The target was 4-carboxymuconolactone decarboxylase from Alphaproteobacteria.

Target sequence: MSRLDFDENAFFQAGKEVWFEMRGPAVAQKAMDEAAQHEMTRDLRQFLFEHCFGAVWNRPGLERVTRSTITISVLTALGRTEELKSHIRMGLNNGLTREELKEIFLHVGVYAGVPTAVAAVRAAMEVFAELDKPAG

Starting minibinder sequence: SEEIEEALAALKPIFIATNRELAEKLGLDPDAPETKKHIENSWEFLAALIRGEGFTEEDKDLFLKMA

Folding the sequences together gives this model.
Amino acid sequence: MSRLDFDENAFFQAGKEVWFEMRGPAVAQKAMDEAAQHEMTRDLRQFLFEHCFGAVWNRPGLERVTRSTITISVLTALGRTEELKSHIRMGLNNGLTREELKEIFLHVGVYAGVPTAVAAVRAAMEVFAELDKPAG
Amino acid sequence: SEEIEEALAALKPIFIATNRELAEKLGLDPDAPETKKHIENSWEFLAALIRGEGFTEEDKDLFLKMA
């Protein structure tokens, strides 16, 4: 209903492009529209586009797939299941394979403990089930 | 507190340098007053988030969910 404006400067546009590529345009647009409905979420999305995606993810020193691996590993260790599912989807879009995800969870489990690896595998299986559903 | 302020002092130069580098990549003059003000405003937002000024624990959780 009431949509707040973003400051669509060059920093913002760079981050929006990265995030839309990783998330997929339709899902990304819906999330952006939802963020625009409240001042706090609008400001957080603005900052995230400018700095998380535009500045950090956009740096050439690591490939996007490597950045996804790091992000997924951190979220696995923190037990942040819903955020992990989102980044599993983005990781697949950035070039991770399901086999590589298995390797990531095993590796994190060695350092952060087996329960974190088990929770991550369950989260990934939910994402895979969603992706494997027939359209319509 | 003192540990948070020490962390902010260490983080600020890195944040500024990263955003100046991005400005250059975008074809902006990193020394232009409007570019410098934009970067400083962005820093103020991050510092407020870290200090918890006007941000609840729910807000910080939302930040991670949106990233």

However plausible, all structures and binding effects described here were computed rather than measured.

The first candidate put methionine in place of the binder's Leu46, with essentially no predicted change in binding. Both side chains rested against target Phe47 from helix 2, suggesting that either hydrophobic shape could cover the ring. The starting design remained the template for further swaps.

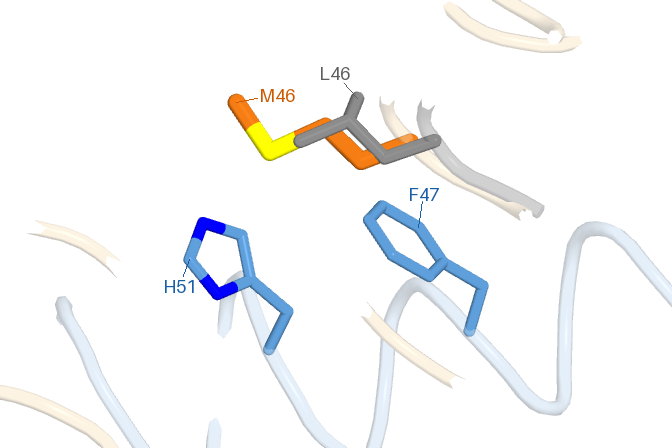
Methionine (orange) in place of Leu46 (gray), with target Phe47 and His51 (blue). The close-ups each come from a single predicted structure, whose polar contacts are dashed; the discussion ignores those that don't recur across predictions.

Introducing leucine in place of Ala67, at the binder's C-terminus, left predicted affinity about the same. Leucine kept alanine's contact with target Leu48 and its backbone hydrogen bond to target His87, and also reached target Cys52. Elsewhere, binder Ser42 lost its hydrogen bond to target Glu50, possibly offsetting that gain. The swap was dropped.

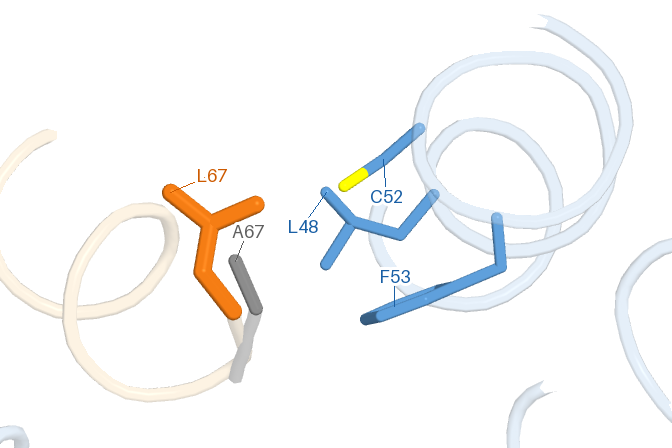
Leucine in place of Ala67, with target Leu48, Cys52 and Phe53.

With tyrosine in place of Leu64 in helix 3, the binder's modelled hold was essentially unchanged. Leucine had lain against target Leu75 and Arg80, whereas tyrosine met only Arg80, so the Leu75 contact appeared dispensable. The template stood.

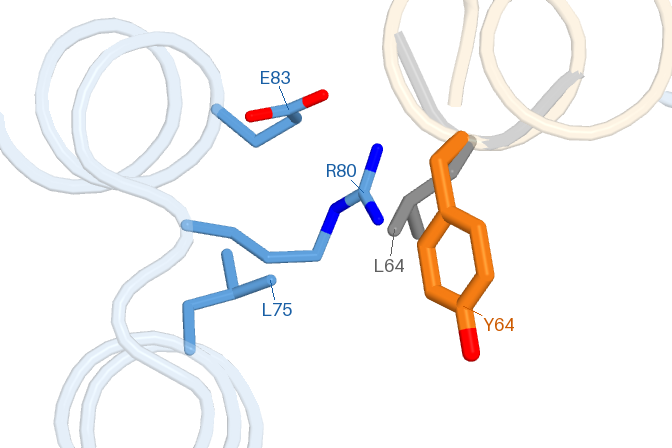
Tyrosine in place of Leu64, with target Leu75, Arg80 and Glu83.

When glutamate was put in place of the binder's Phe63, binding was predicted to weaken. This helix 3 ring had nestled among target Leu44, Phe47 and Leu48. The candidate could not be placed reliably and was discarded; burying a charge among those oily side chains was probably costly.

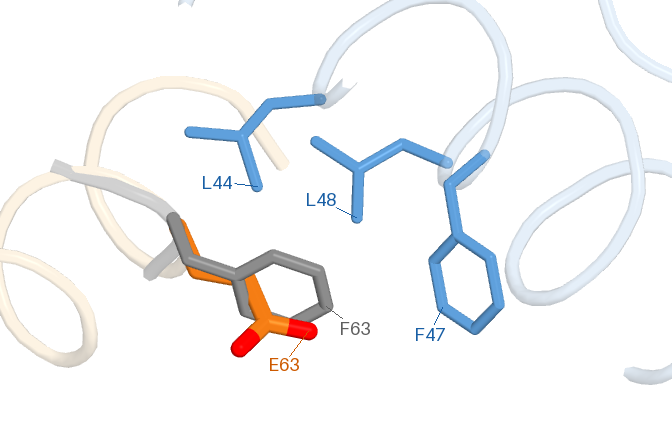
Glutamate in place of Phe63, with target Leu44, Phe47 and Leu48.

Given tyrosine in place of His38 and isoleucine in place of Leu64, the binder was expected to bind less well. In the template, which was retained, His38 of helix 2 touched target Phe11 and hydrogen-bonded to target Glu50, while Leu64 met target Leu75 and Arg80. Disturbing the histidine's bond was a possible cause, but the candidate's position was uncertain and neither swap was tested alone.

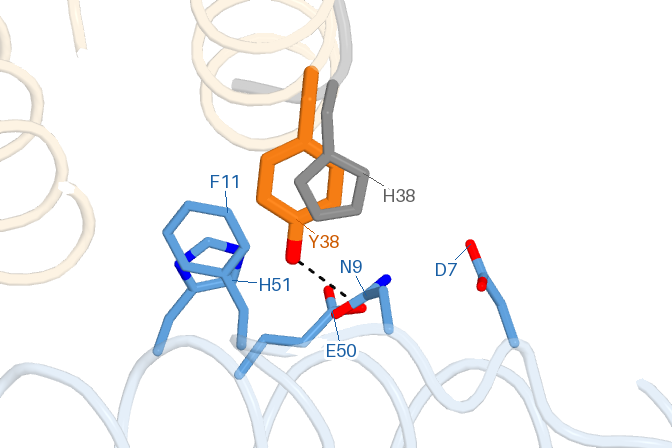
Tyrosine in place of His38, with target Asp7, Asn9, Phe11, Glu50 and His51.

A candidate with glycine in place of Ala23 and valine in place of Lys65 likely engaged the target about as well as before, by prediction. In helix 1, glycine only grazed target Phe11, where alanine had made fuller contact. In helix 3, valine lay against target Glu83 as lysine had. Neither original side chain seemed essential, and neither swap was kept.

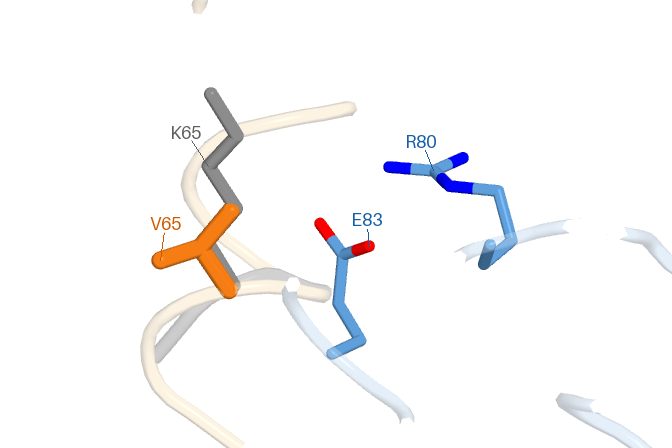
Valine in place of Lys65, with target Arg80 and Glu83.

For alanine in place of the binder's Leu62, the computed change in binding was negligible. Leucine had reached from helix 3 to target Thr41 and Leu44; alanine merely brushed Leu44, and binder Ser42 lost its bond to target Glu50. The contacts did not explain why these losses were tolerated. The template stayed.

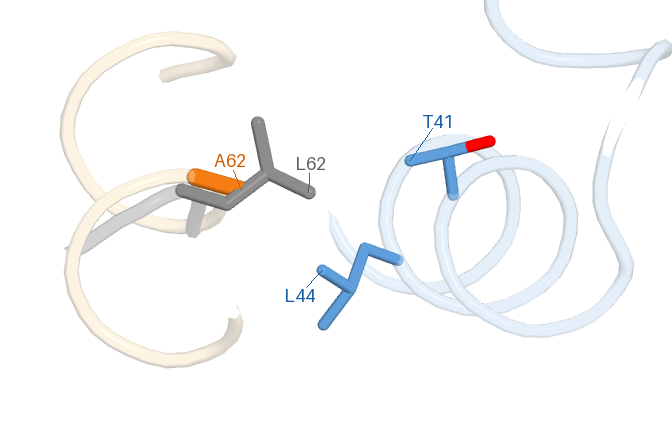
Alanine in place of Leu62, with target Thr41 and Leu44.

Introducing leucine in place of Phe45 in the binder's helix 2 decreased predicted affinity. Phenylalanine had spanned target Asp43, Leu44 and Phe47, a surface that the smaller, nonaromatic leucine perhaps could not cover. No dependable bound arrangement emerged, and the swap was dropped.

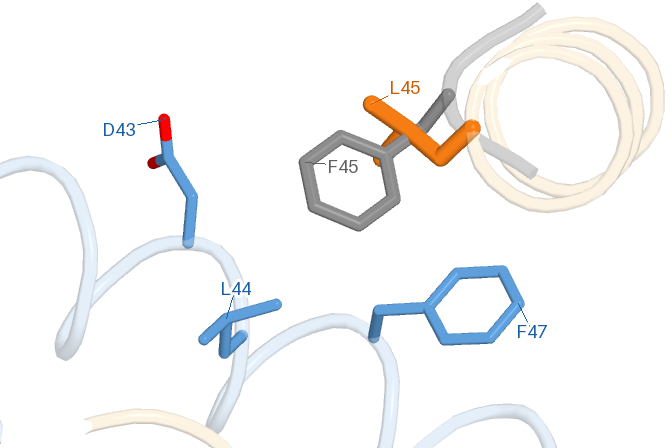
Leucine in place of Phe45, laid onto the template's pose, with target Asp43, Leu44 and Phe47.

With arginine in place of Phe63, the binder's modelled hold loosened. As with glutamate, the candidate's placement was uncertain, and it was set aside. Since both charges fared poorly, the patch formed by target Leu44, Phe47 and Leu48 seemed to need a nonpolar partner.

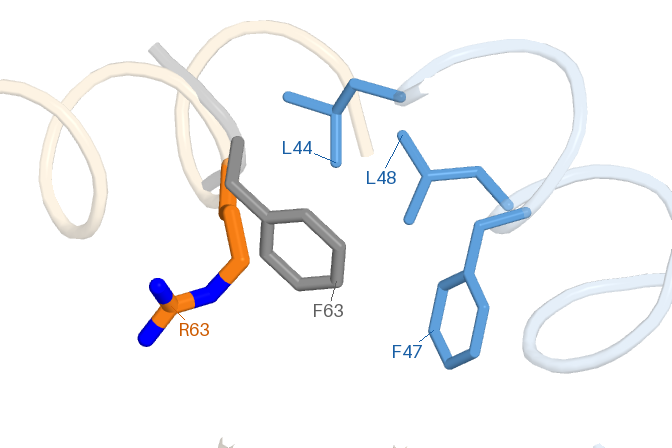
Arginine in place of Phe63, with target Leu44, Phe47 and Leu48.

When the binder received arginine in place of Lys25 and isoleucine in place of Leu64, binding was predicted to strengthen. In helix 1, lysine's hydrogen bond to the backbone of target Asn58 gave way to glancing contacts with target Gly54, Ala55, Asn58, Arg59 and Pro60. Isoleucine still met target Arg80 but no longer target Leu75. These contacts neither explained the gain nor showed which swap produced it. The candidate became the template.

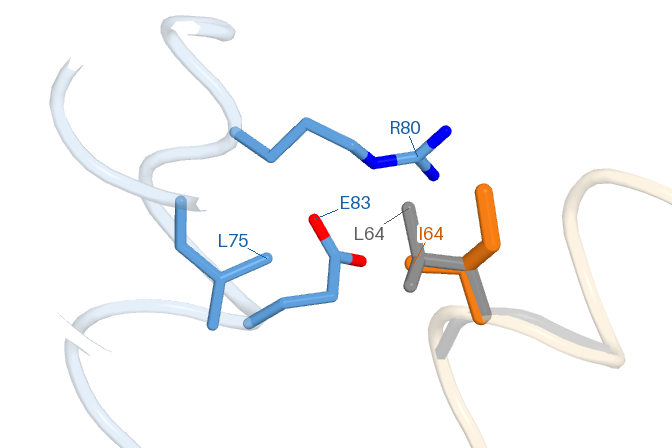
Isoleucine in place of Leu64, with target Leu75, Arg80 and Glu83.

Given asparagine in place of the binder's Ser42, expected binding was greatly improved. In the new template, this helix 2 serine had scarcely reached target Phe47 and Glu50. Asparagine settled against Phe47 and hydrogen-bonded to Glu50, its longer side chain apparently bridging a gap that serine spanned only marginally. The swap was carried forward.

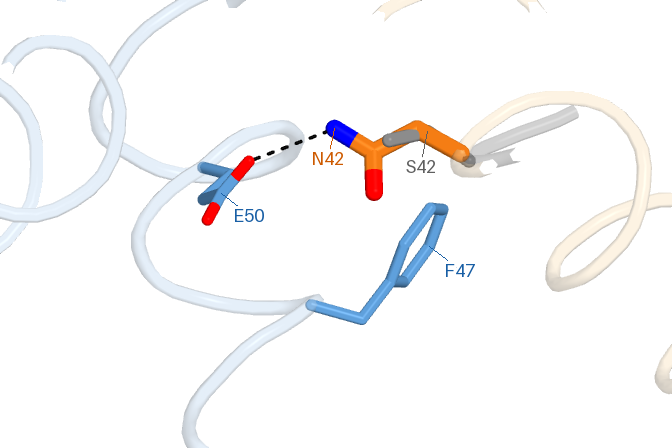
Asparagine in place of Ser42, with target Phe47 and Glu50.

For a candidate with tryptophan in place of Phe45 and asparagine in place of Lys65, predicted engagement faded. Tryptophan kept the contacts with target Asp43, Leu44 and Phe47. Asparagine stayed against target Glu83 and added a hydrogen bond to it, while binder Asp61 gained a backbone hydrogen bond to target Arg80. The larger ring may have fitted awkwardly, but the contacts gave no reason for the decline or for blaming either swap. Both were dropped.

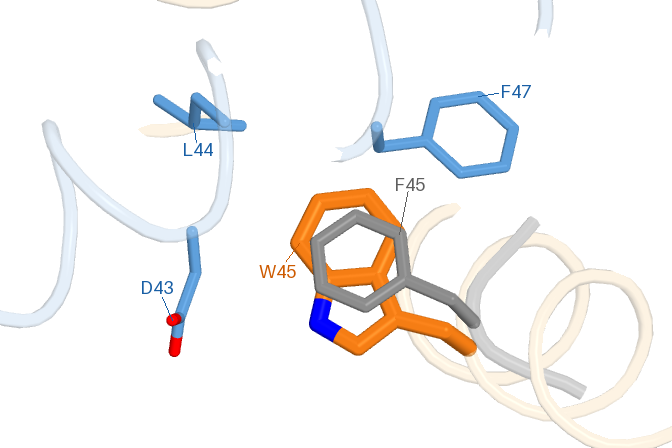
Tryptophan in place of Phe45, with target Asp43, Leu44 and Phe47.

The computed change for glutamine in place of the binder's Leu22 was an increase in binding. Glutamine preserved this helix 1 position's packing against target Phe11, Gly54 and Ala55 and added a hydrogen bond to the Gly54 backbone. Its methylene groups probably stood in for leucine while its amide supplied the polar link. This candidate became the template.

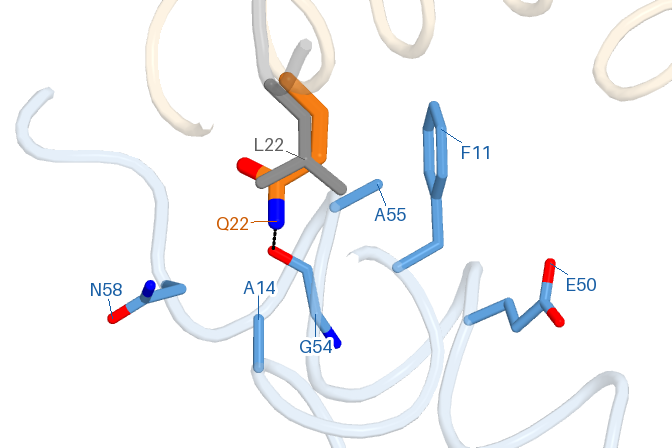
Glutamine in place of Leu22, with target Phe11, Ala14, Glu50, Gly54, Ala55 and Asn58.

Introducing valine in place of Gln22 and tryptophan in place of Ala67 sharply decreased the binder's predicted affinity. Valine still met target Phe11 and Ala55 but lost the packing and hydrogen bond at target Gly54. Tryptophan kept the backbone bond to target His87 and reached target Leu48 and Leu75. Elsewhere, binder Thr18 gained a hydrogen bond to target Arg59 and binder Ala23 met target Phe11, while binder Asn19 lost its hydrogen bond to target His51 and binder Arg25 no longer sat near the like charge of target Arg59. The lost bonds may have outweighed the gains, though neither swap was isolated. The template was retained.

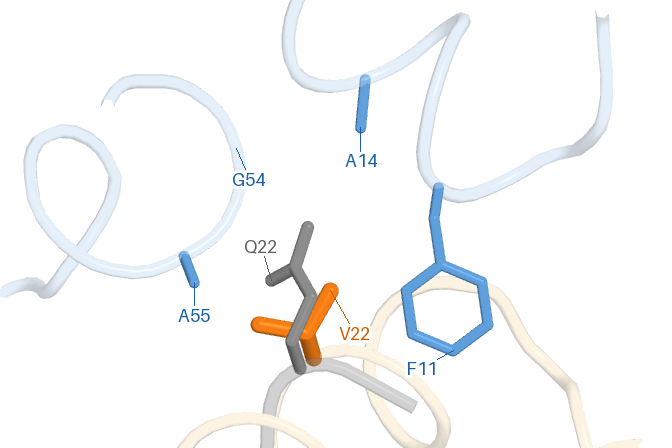
Valine in place of Gln22, with target Phe11, Ala14, Gly54 and Ala55.

With leucine back in place of Ile64, the binder's modelled hold was about the same. Either isomer leaned on target Arg80, although with leucine, binder Asp61 lay near the similarly charged target Glu83. The result hinted that Arg25 had driven the earlier joint gain, though the template had since changed. Isoleucine stayed.

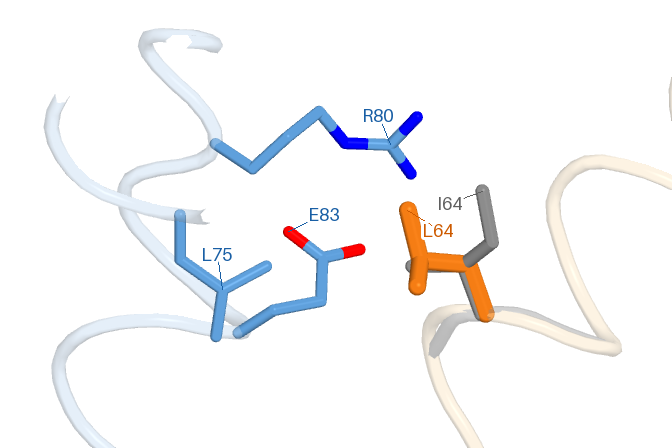
Leucine in place of Ile64, with target Leu75, Arg80 and Glu83.

When phenylalanine was put in place of the binder's Leu26, binding was predicted to weaken severely. This helix 1 leucine had fitted against target Ala10 and Phe11, where a rigid ring may have lacked room. The candidate yielded no trustworthy placement to confirm this and was discarded.

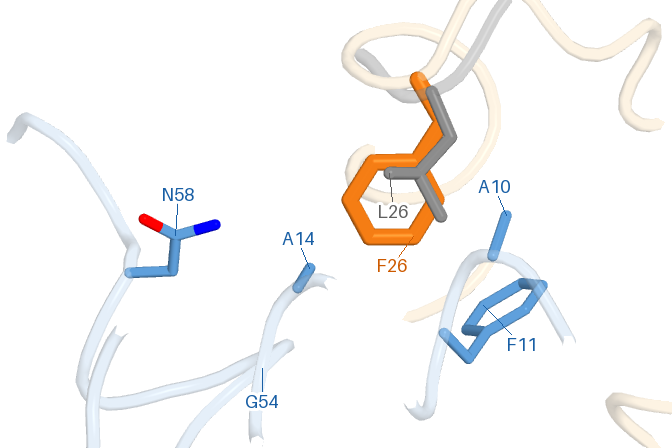
Phenylalanine in place of Leu26, with target Ala10, Phe11, Ala14, Gly54 and Asn58.

Given phenylalanine in place of Thr18 in the binder's helix 1, expected binding was greatly diminished. Threonine had sat against target Ala55, whereas the ring only skimmed target Arg59. Binder Asn42 gained contact with target His51, but binder Gln22 lost its packing against target Gly54, suggesting that the added bulk unseated the helix. The swap was dropped.

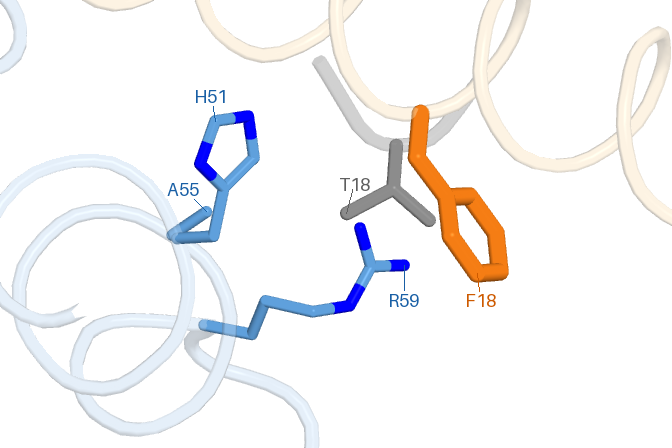
Phenylalanine in place of Thr18, with target His51, Ala55 and Arg59.

For a candidate with glutamine in place of Thr18, predicted engagement fell steeply. Glutamine lost the contact with target Ala55 and only lightly touched target His51, Val56 and Arg59. Since aromatic and polar replacements both fared badly, threonine's compact shape was probably what mattered, and it was retained.

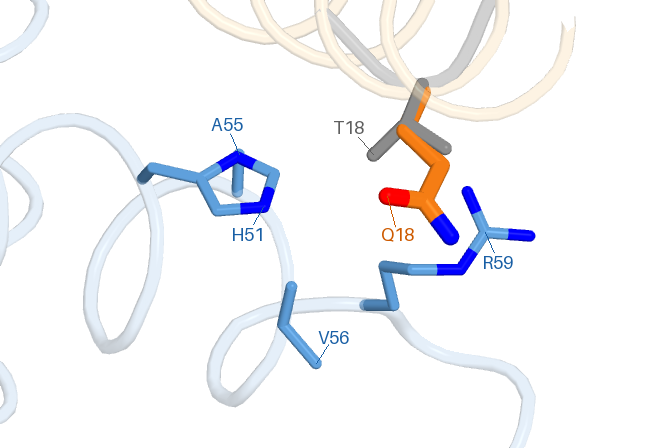
Glutamine in place of Thr18, with target His51, Ala55, Val56 and Arg59.

The best design, predicted to bind far better than the start, carried glutamine in place of Leu22, arginine in place of Lys25, asparagine in place of Ser42 and isoleucine in place of Leu64. Its interface was modelled with confidence.

Final sequence: SEEIEEALAALKPIFIATNREQAERLGLDPDAPETKKHIENNWEFLAALIRGEGFTEEDKDLFIKMA

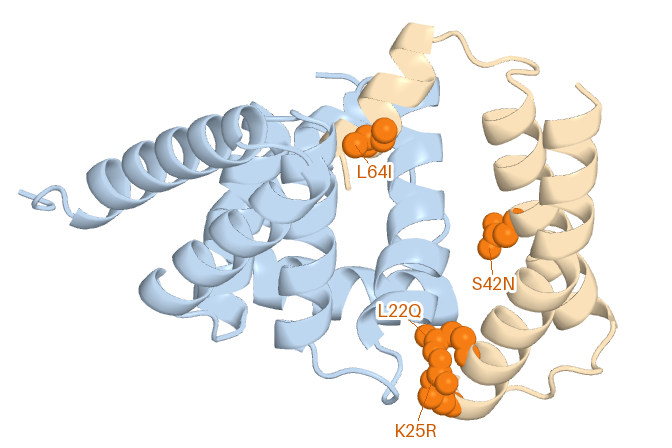
The final complex, with the target pale blue, the binder pale orange and the swapped side chains as orange spheres.

The predictions favored a binder with phenylalanines at positions 45 and 63, covering the hydrophobic surface around target Leu44, Phe47 and Leu48. They also favored amides that could both pack and hydrogen-bond: asparagine at 42, facing target Phe47 and Glu50, and glutamine at 22, reaching the backbone of target Gly54. Helix 1 did best with compact threonine at 18 and leucine at 26, and possibly benefited from arginine at 25. Binder His38 kept its bond to target Glu50, while the salt bridges from binder Glu21 and Asp61 to target Arg59 and Arg80, respectively, persisted untested.

Binder positions 23, 46, 62, 64, 65 and 67 each tolerated at least one swap. The predictions argued against charge at 63, a smaller aliphatic residue at 45 and larger side chains at 18 or 26. Tyrosine at 38, valine at 22, asparagine at 65 and tryptophan at 45 or 67 also warranted caution, though each was tried only alongside another swap.